# Side-chain swaps in a nanobody against a DUF4174 protein

The target is a DUF4174 domain-containing protein from Cytophagales. Its site comprises a helical surface of mixed charged, polar and aliphatic residues, together with neighbouring strands and loops.

Target sequence: MEIPAPPLLDQYQWKNRLLLLYAPDEEDESYRNQSRELQKQERGLQQRDLLTFHIFGDKIVLPDGKILGQTDARDLRQHYVIPPKETAILLIGKDGGEKLRSRDLLTTERLFQTIDAMPMRRQEMREQE

Starting binder, a 124-residue nanobody (VHH): QVQLVESGGGLVQTGDSLRLSCAASGRPLSRYFVGWFRQAPGKERELVAAIGRSGEETYYADFAKGRFTISRDNAKNMLYLRMSSLKPEDTAVYYCAAAFLYLRIRRAENYSYWGQGTQVTVSS

This is the structural model for those sequences.
Amino acid sequence: MEIPAPPLLDQYQWKNRLLLLYAPDEEDESYRNQSRELQKQERGLQQRDLLTFHIFGDKIVLPDGKILGQTDARDLRQHYVIPPKETAILLIGKDGGEKLRSRDLLTTERLFQTIDAMPMRRQEMREQE
Amino acid sequence: QVQLVESGGGLVQTGDSLRLSCAASGRPLSRYFVGWFRQAPGKERELVAAIGRSGEETYYADFAKGRFTISRDNAKNMLYLRMSSLKPEDTAVYYCAAAFLYLRIRRAENYSYWGQGTQVTVSS
């Protein structure tokens, strides 16, 4: 039985891939390192329709910079079963399904290779000719 | 790659007002979190103010609160800093900066794109 995407993420289904960056707070070293790596890859993220969410204990920062409060952050963490103090990285496909989960730094090379191996991504690349 | 060009700096007297502008080109400014930084001689670059992609979230350094206003006009690809009640300690080179992803927007290391700066000098 398929678990539906949380309502917060419904608007992105079939439009974007989502990268969910979980951390206890903005000062977490692993989170900061991951964010700095991604910051260098603007074109690669855009080519793959990849949007980034930042989920902390007390808030969510949406891809457009809007901030949602503690209730939304807790609900999203509970949906994906992420302990409150854990740093984690989740990749959600355009179909709304979880494709990758990591507690360790995920290189942009591995992230892009994972996305580029997906059937929908392969079709997109063929159509961009 | 977005290019940023500041303008509006100059020599003014204590108490004056000044508006800095930052023109973006190459990419829509709406893709970026943006901010103003300043650097006085012999000091490290410090945040003045920052603003979110849609303009809803703003942050001001303590020294800027009540005196400076950051704003953006995404349709015109412009970022602004209105500075009032200027003091000699506001003398610095002011920089426009942009970041593609949300990070701690108060830290200069998190901004990937920078202008060349515009000098503001406030005389006694």

All structures, and all judgements of whether a swap strengthens, weakens or preserves binding, are computed rather than measured. Numbering is sequential along each chain and follows no antibody scheme. Each candidate makes swaps in the template, the best binder so far, and is compared with it.

## CDR1 and CDR3 along the helical surface

Swapping tyrosine 32 to glutamate and serine 112 to valine gives a predicted loss in affinity. In the template, Tyr32 of CDR1 lies against target Glu42 and hydrogen-bonds to it, whereas Ser112 of CDR3 only grazes target Gln39. The candidate cannot be placed reliably on the target. Repulsion between the two glutamates is a plausible cause, although neither swap is tested alone.

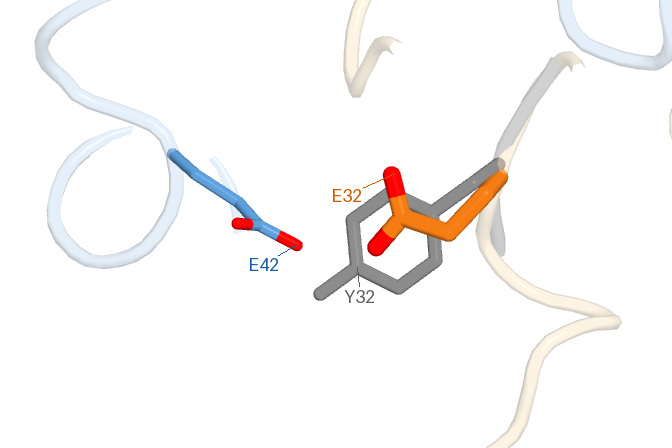
Tyrosine 32 to glutamate beside target Glu42, with the old side chain gray, the new one orange and the target's residues blue. Dashes in these pictures mark polar contacts in a single prediction; a bond that most other predictions lack is treated as absent in the text.

If the binder acquires leucine 103 to serine and glutamate 109 to aspartate, the complex is expected to be less stable. Both positions lie in CDR3, where Leu103 rests on target Ser35 and Gln39, and Glu109 forms a salt bridge with target Arg36. No dependable binding mode emerges, but a small polar serine would presumably cover less of the helix than leucine does.

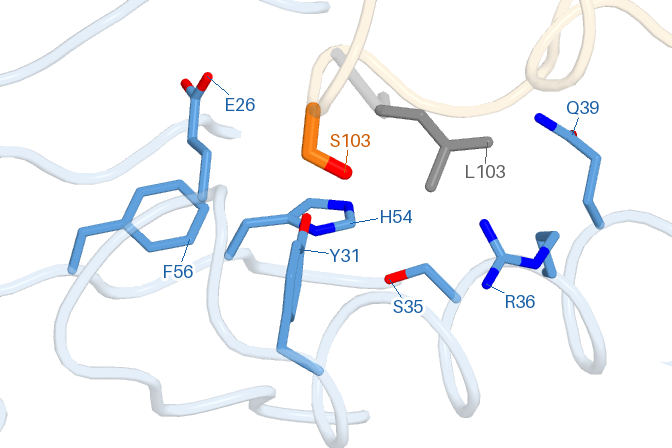
Leucine 103 to serine, overlaid on the template's pose, near target Tyr31, Ser35, Arg36 and Gln39.

When tyrosine 32 to histidine and alanine 99 to glutamine are modelled together, the complex is destabilized. Ala99 of CDR3 makes only marginal contact with target Gln39, and the new contacts are uncertain. Histidine may fall short of the hydrogen bond that tyrosine makes to target Glu42, or the larger glutamine may crowd the base of the loop.

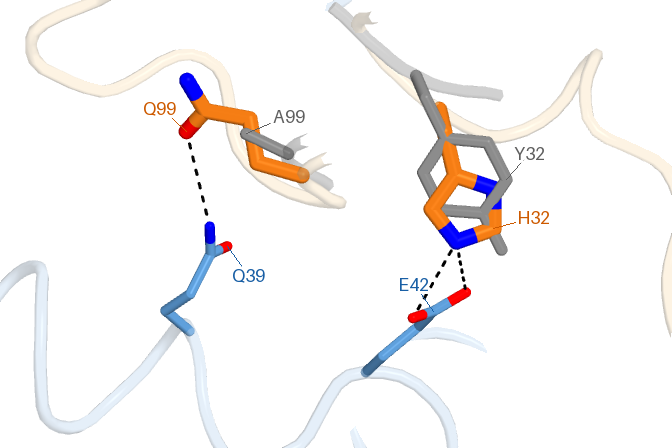
Tyrosine 32 to histidine and alanine 99 to glutamine, with target Gln39 and Glu42.

Relative to the template, a candidate with tyrosine 32 to leucine and phenylalanine 100 to arginine is predicted to bind worse. Phe100 of CDR3 lays its ring across target Glu42, Leu45 and Gln46, while its backbone hydrogen-bonds to target Gln39. The candidate's geometry is unresolved. Leucine cannot replace the tyrosine's hydrogen bond, and arginine brings charge to a partly nonpolar patch, so either could contribute.

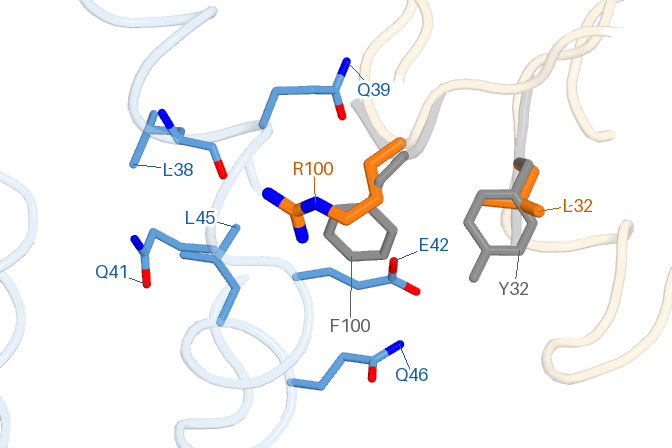
Phenylalanine 100 to arginine and tyrosine 32 to leucine, overlaid on the template's pose, near target Gln39, Glu42, Leu45 and Gln46.

For glutamate 109 to aspartate alone, the prediction is no real difference in affinity. The shorter acid gives up the salt bridge with target Arg36 and only brushes that residue and target Arg32. The bridge therefore seems dispensable, which points to the serine at binder position 103 as the likelier cause of the earlier paired loss. The template is unchanged.

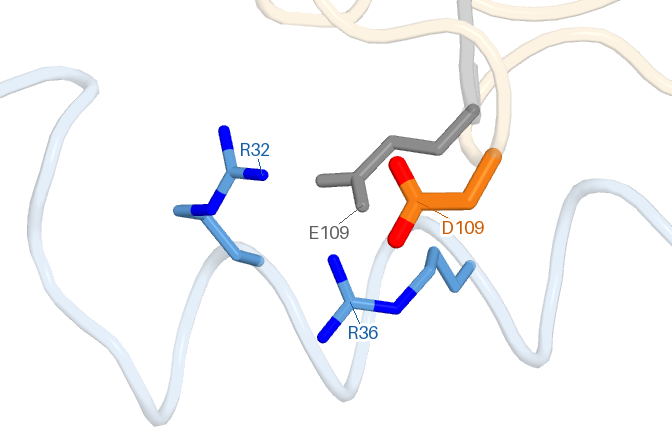
Glutamate 109 to aspartate, with target Arg32 and Arg36.

With serine 54 to lysine and phenylalanine 100 to glutamine, the complex is expected to be less stable. Ser54 of CDR2 sits at the fringe of the interface, just reaching target Asp64. The model gives no trustworthy arrangement for this candidate. Loss of the ring against target Leu45 and its neighbours is a reasonable explanation, although an effect of the lysine cannot be excluded.

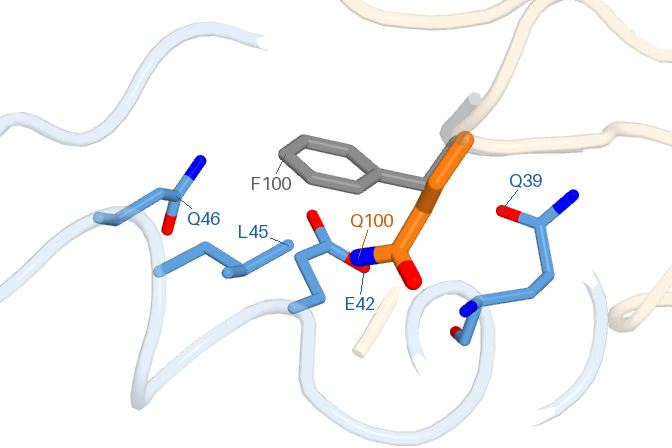
Phenylalanine 100 to glutamine, overlaid on the template's pose, with target Gln39, Glu42, Leu45 and Gln46.

## The strand surface and the helix arginines

Modelling tyrosine 102 to glutamine destabilizes the complex. Tyr102 of CDR3 nestles against target Glu26, His54, Phe56 and Val61, and also hydrogen-bonds to that glutamate. Where the glutamine would sit is unclear. It can form hydrogen bonds but has no broad aromatic face, which suggests that the ring's packing or reach matters here.

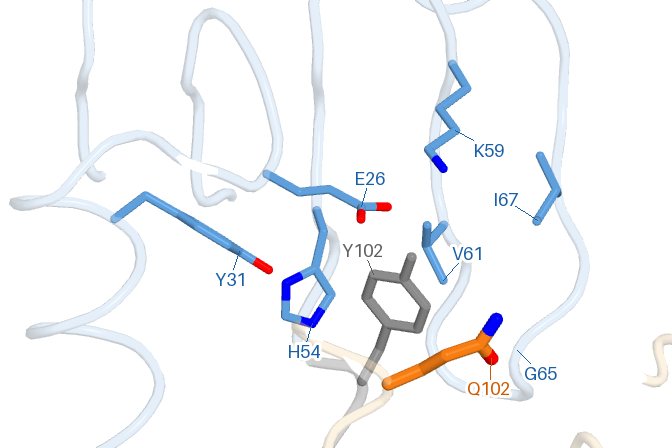
Tyrosine 102 to glutamine, overlaid on the template's pose, near target Glu26, Tyr31, His54 and Val61.

Compared with the template, still the starting design, glycine 52 to asparagine with asparagine 110 to aspartate is predicted to bind better. In CDR2, Gly52 has no consistent contact, whereas Asn52 leans on target Gly65 and hydrogen-bonds to its backbone. Binder Arg53 also gains a backbone-to-backbone hydrogen bond with target Asp64. In CDR3, position 110 exchanges a backbone hydrogen bond to target Gln39 for salt bridges with target Arg32 and Arg36. Either the added CDR2 contacts or the charge pairing could account for the gain, and both swaps enter the template.

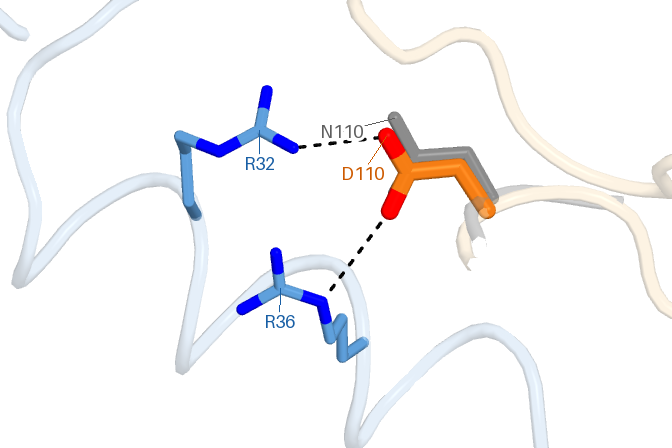
Asparagine 110 to aspartate, with target Arg32 and Arg36.

## CDR3 at the centre of the site

Leucine 103 to arginine gives a large predicted loss in affinity. The leucine covers the helix around target Ser35, and the candidate finds no well-defined position on the target. One possible reason is excess positive charge, since the new arginine adjoins binder Arg104 and would face target Arg32 and Arg36.

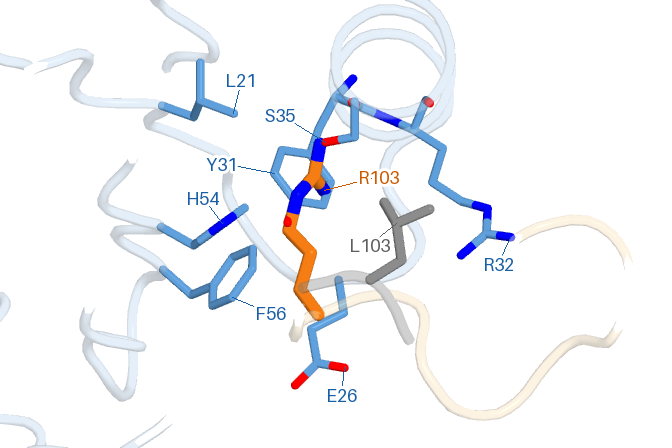
Leucine 103 to arginine, overlaid on the template's pose, near target Glu26, Tyr31, Arg32 and Ser35.

Should the binder acquire leucine 101 to histidine and leucine 103 to serine, the complex is expected to be far less stable. Binder Leu101 fits against target Leu38, Gln39 and Leu45, with a backbone hydrogen bond to that glutamine. The new contacts cannot be assigned. Making both leucines polar probably removes much of the loop's hydrophobic packing, but their separate shares are unknown.

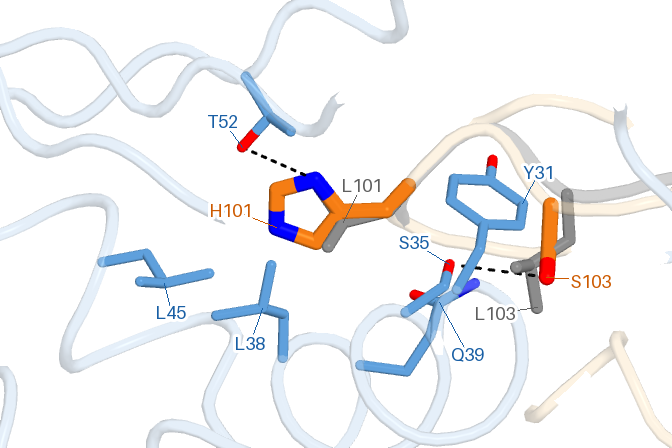
Leucine 101 to histidine and leucine 103 to serine, near target Ser35, Leu38, Gln39 and Leu45.

When aspartate 110 to tyrosine is modelled, the complex is strongly destabilized. The aspartate pairs with target Arg32 and Arg36, and no reliable structure is obtained with the tyrosine. A neutral ring cannot keep those salt bridges, and its bulk may add to the penalty.

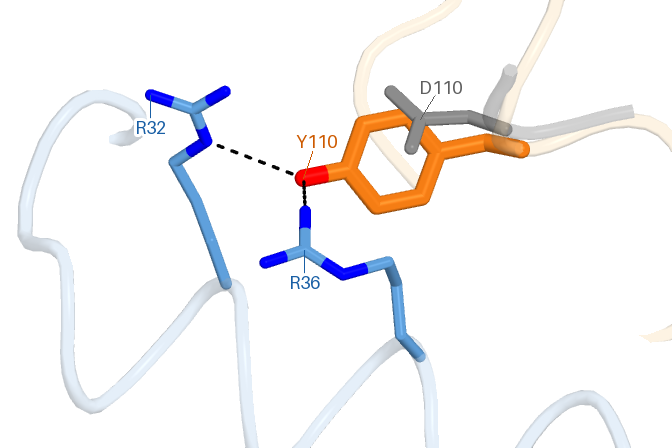
Aspartate 110 to tyrosine, with target Arg32 and Arg36.

Against the template, tyrosine 102 to serine with leucine 103 to isoleucine is predicted to bind far worse. Serine is too small to span target His54, Phe56 and Val61 as the tyrosine does, while isoleucine stays nonpolar but presents a different shape to the helix. The candidate's placement is uncertain. The result agrees with the earlier loss on removing this ring, though the isoleucine may also matter.

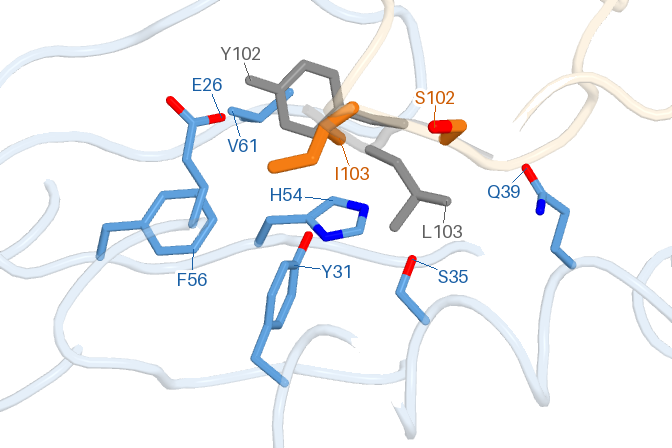
Tyrosine 102 to serine and leucine 103 to isoleucine, near target Glu26, Ser35, His54, Phe56 and Val61.

For phenylalanine 100 to lysine, the prediction is a large loss in affinity. In this template the ring covers target Glu42 and Leu45. Lysine could in principle pair with the glutamate, yet no convincing complex forms. This single swap, read alongside the arginine and glutamine candidates, suggests that the patch prefers a nonpolar partner despite its acidic residue.

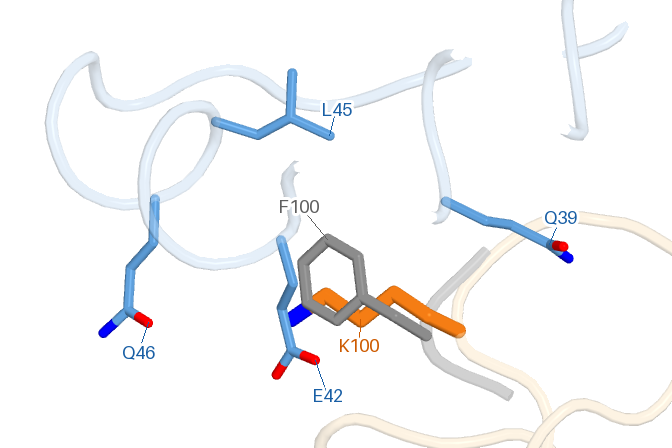
Phenylalanine 100 to lysine, with target Gln39, Glu42, Leu45 and Gln46.

## CDR2 at the turn between strands

Once the binder acquires arginine 53 to lysine, the complex is expected to be more stable. Lys53 keeps the packing and the backbone-to-backbone hydrogen bond with target Asp64, but lacks the arginine's hydrogen bond to the backbone of target Pro63. These contacts do not explain the gain. The swap is carried forward.

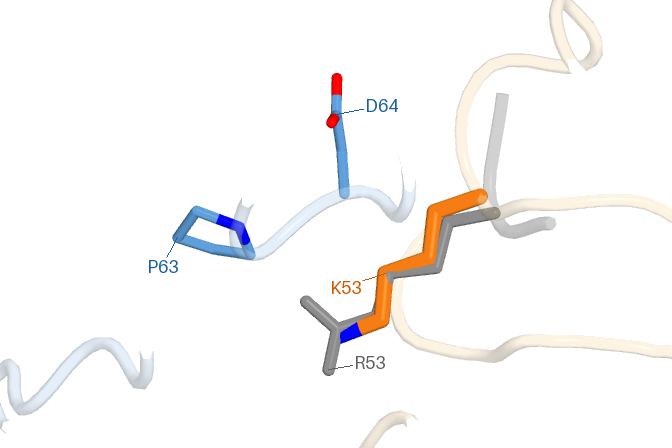
Arginine 53 to lysine, with target Pro63 and Asp64.

## The acidic loop and the adjoining helical surface

When leucine 103 to arginine and arginine 104 to glycine are modelled together, the complex is stabilized. In the template, Leu103 lies along target Tyr31, Arg32, Ser35 and Arg36, while binder Arg104 forms a salt bridge with target Glu27 but sits close to target Arg32. The new Arg103 hydrogen-bonds to target Arg32 and Ser35 and packs against target Ser35 and Arg36, despite the like charges nearby. Binder Gly104 scarcely reaches target Glu26.

Elsewhere, binder Arg107 takes over the bridge to target Glu27, binder Asp110 regains a bridge to target Arg32 that has lapsed in the template, and binder Leu101 shifts from target Leu45 to Thr52. The bridge from binder Glu56 to target Lys66 disappears, as does the backbone hydrogen bond from binder Phe100 to target Gln39. Because Arg103 alone fares far worse on an earlier template, the glycine may accommodate it by removing a neighbouring charge or loosening the loop. Both swaps are kept.

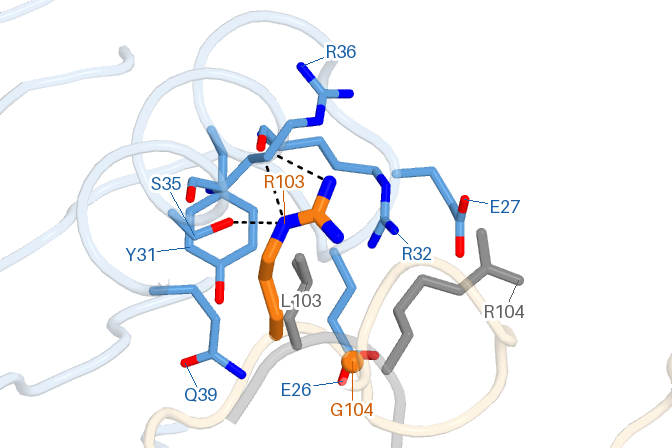
Leucine 103 to arginine and arginine 104 to glycine, near target Glu26, Glu27, Arg32, Ser35 and Arg36.

Relative to this template, arginine 31 to leucine with leucine 101 to valine is predicted to bind better. Position 31 of CDR1 only skims target Gln46 with either side chain. Binder Val101 preserves the leucine's packing against target Leu38, Gln39 and Thr52, along with the backbone hydrogen bond to that glutamine.

The differences appear nearby. Binder Arg27 gains a hydrogen bond to target Gln46, and the backbone of binder Tyr102 gains one to target Ser35. Binder Arg103 loses its bond to that serine and moves its backbone hydrogen bond from target Arg32 to Tyr31. Smaller side chains may let the loops settle differently, but neither swap can be credited alone. Both are retained.

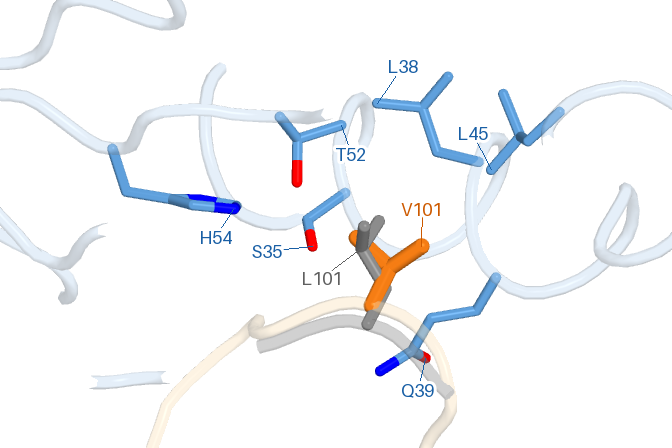
Leucine 101 to valine, near target Ser35, Leu38, Gln39 and Thr52.

## The whole interface

The best design carries Leu31, Asn52, Lys53, Val101, Arg103, Gly104 and Asp110. It is predicted to bind far better than the starting nanobody, and its interface is modelled with confidence.

Final sequence: QVQLVESGGGLVQTGDSLRLSCAASGRPLSLYFVGWFRQAPGKERELVAAINKSGEETYYADFAKGRFTISRDNAKNMLYLRMSSLKPEDTAVYYCAAAFVYRGIRRAEDYSYWGQGTQVTVSS

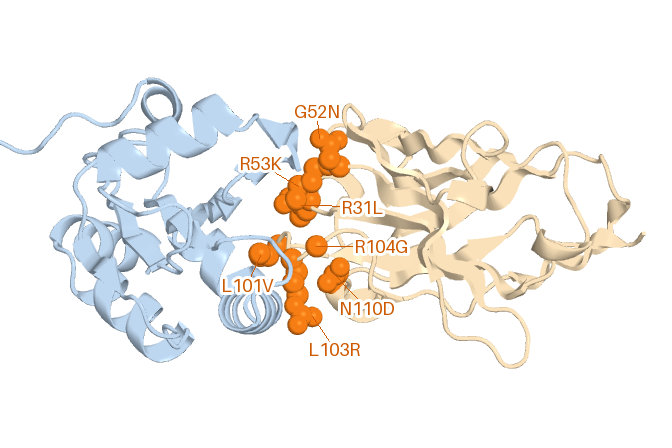
The final complex, with the target pale blue, the binder pale orange and the side chains that differ from the start as orange spheres.

The predictions favor an interface carried by CDR3. They call for phenylalanine at binder position 100 over target Leu45, an aliphatic residue at 101 against target Leu38, and tyrosine at 102 across target His54, Phe56 and Val61. Aspartate at binder position 110 complements the helix arginines, whereas the length of the acid at 109 matters little. Binder position 103 suits leucine, or arginine when glycine follows it.

On the flanks, the models favor binder Tyr32 at target Glu42, which binder Arg27 and Tyr113 also engage. In CDR2 they favor Lys53 and Asn52 at the turn around target Asp64, although the asparagine is only introduced together with Asp110. They disfavor polar or charged replacements for binder Phe100, loss of the ring at 102, serine at 103, adjacent arginines at 103 and 104, and tyrosine at 110. Candidates that replace binder Tyr32 or place histidine at 101 are also predicted to bind worse, although each carries a second swap.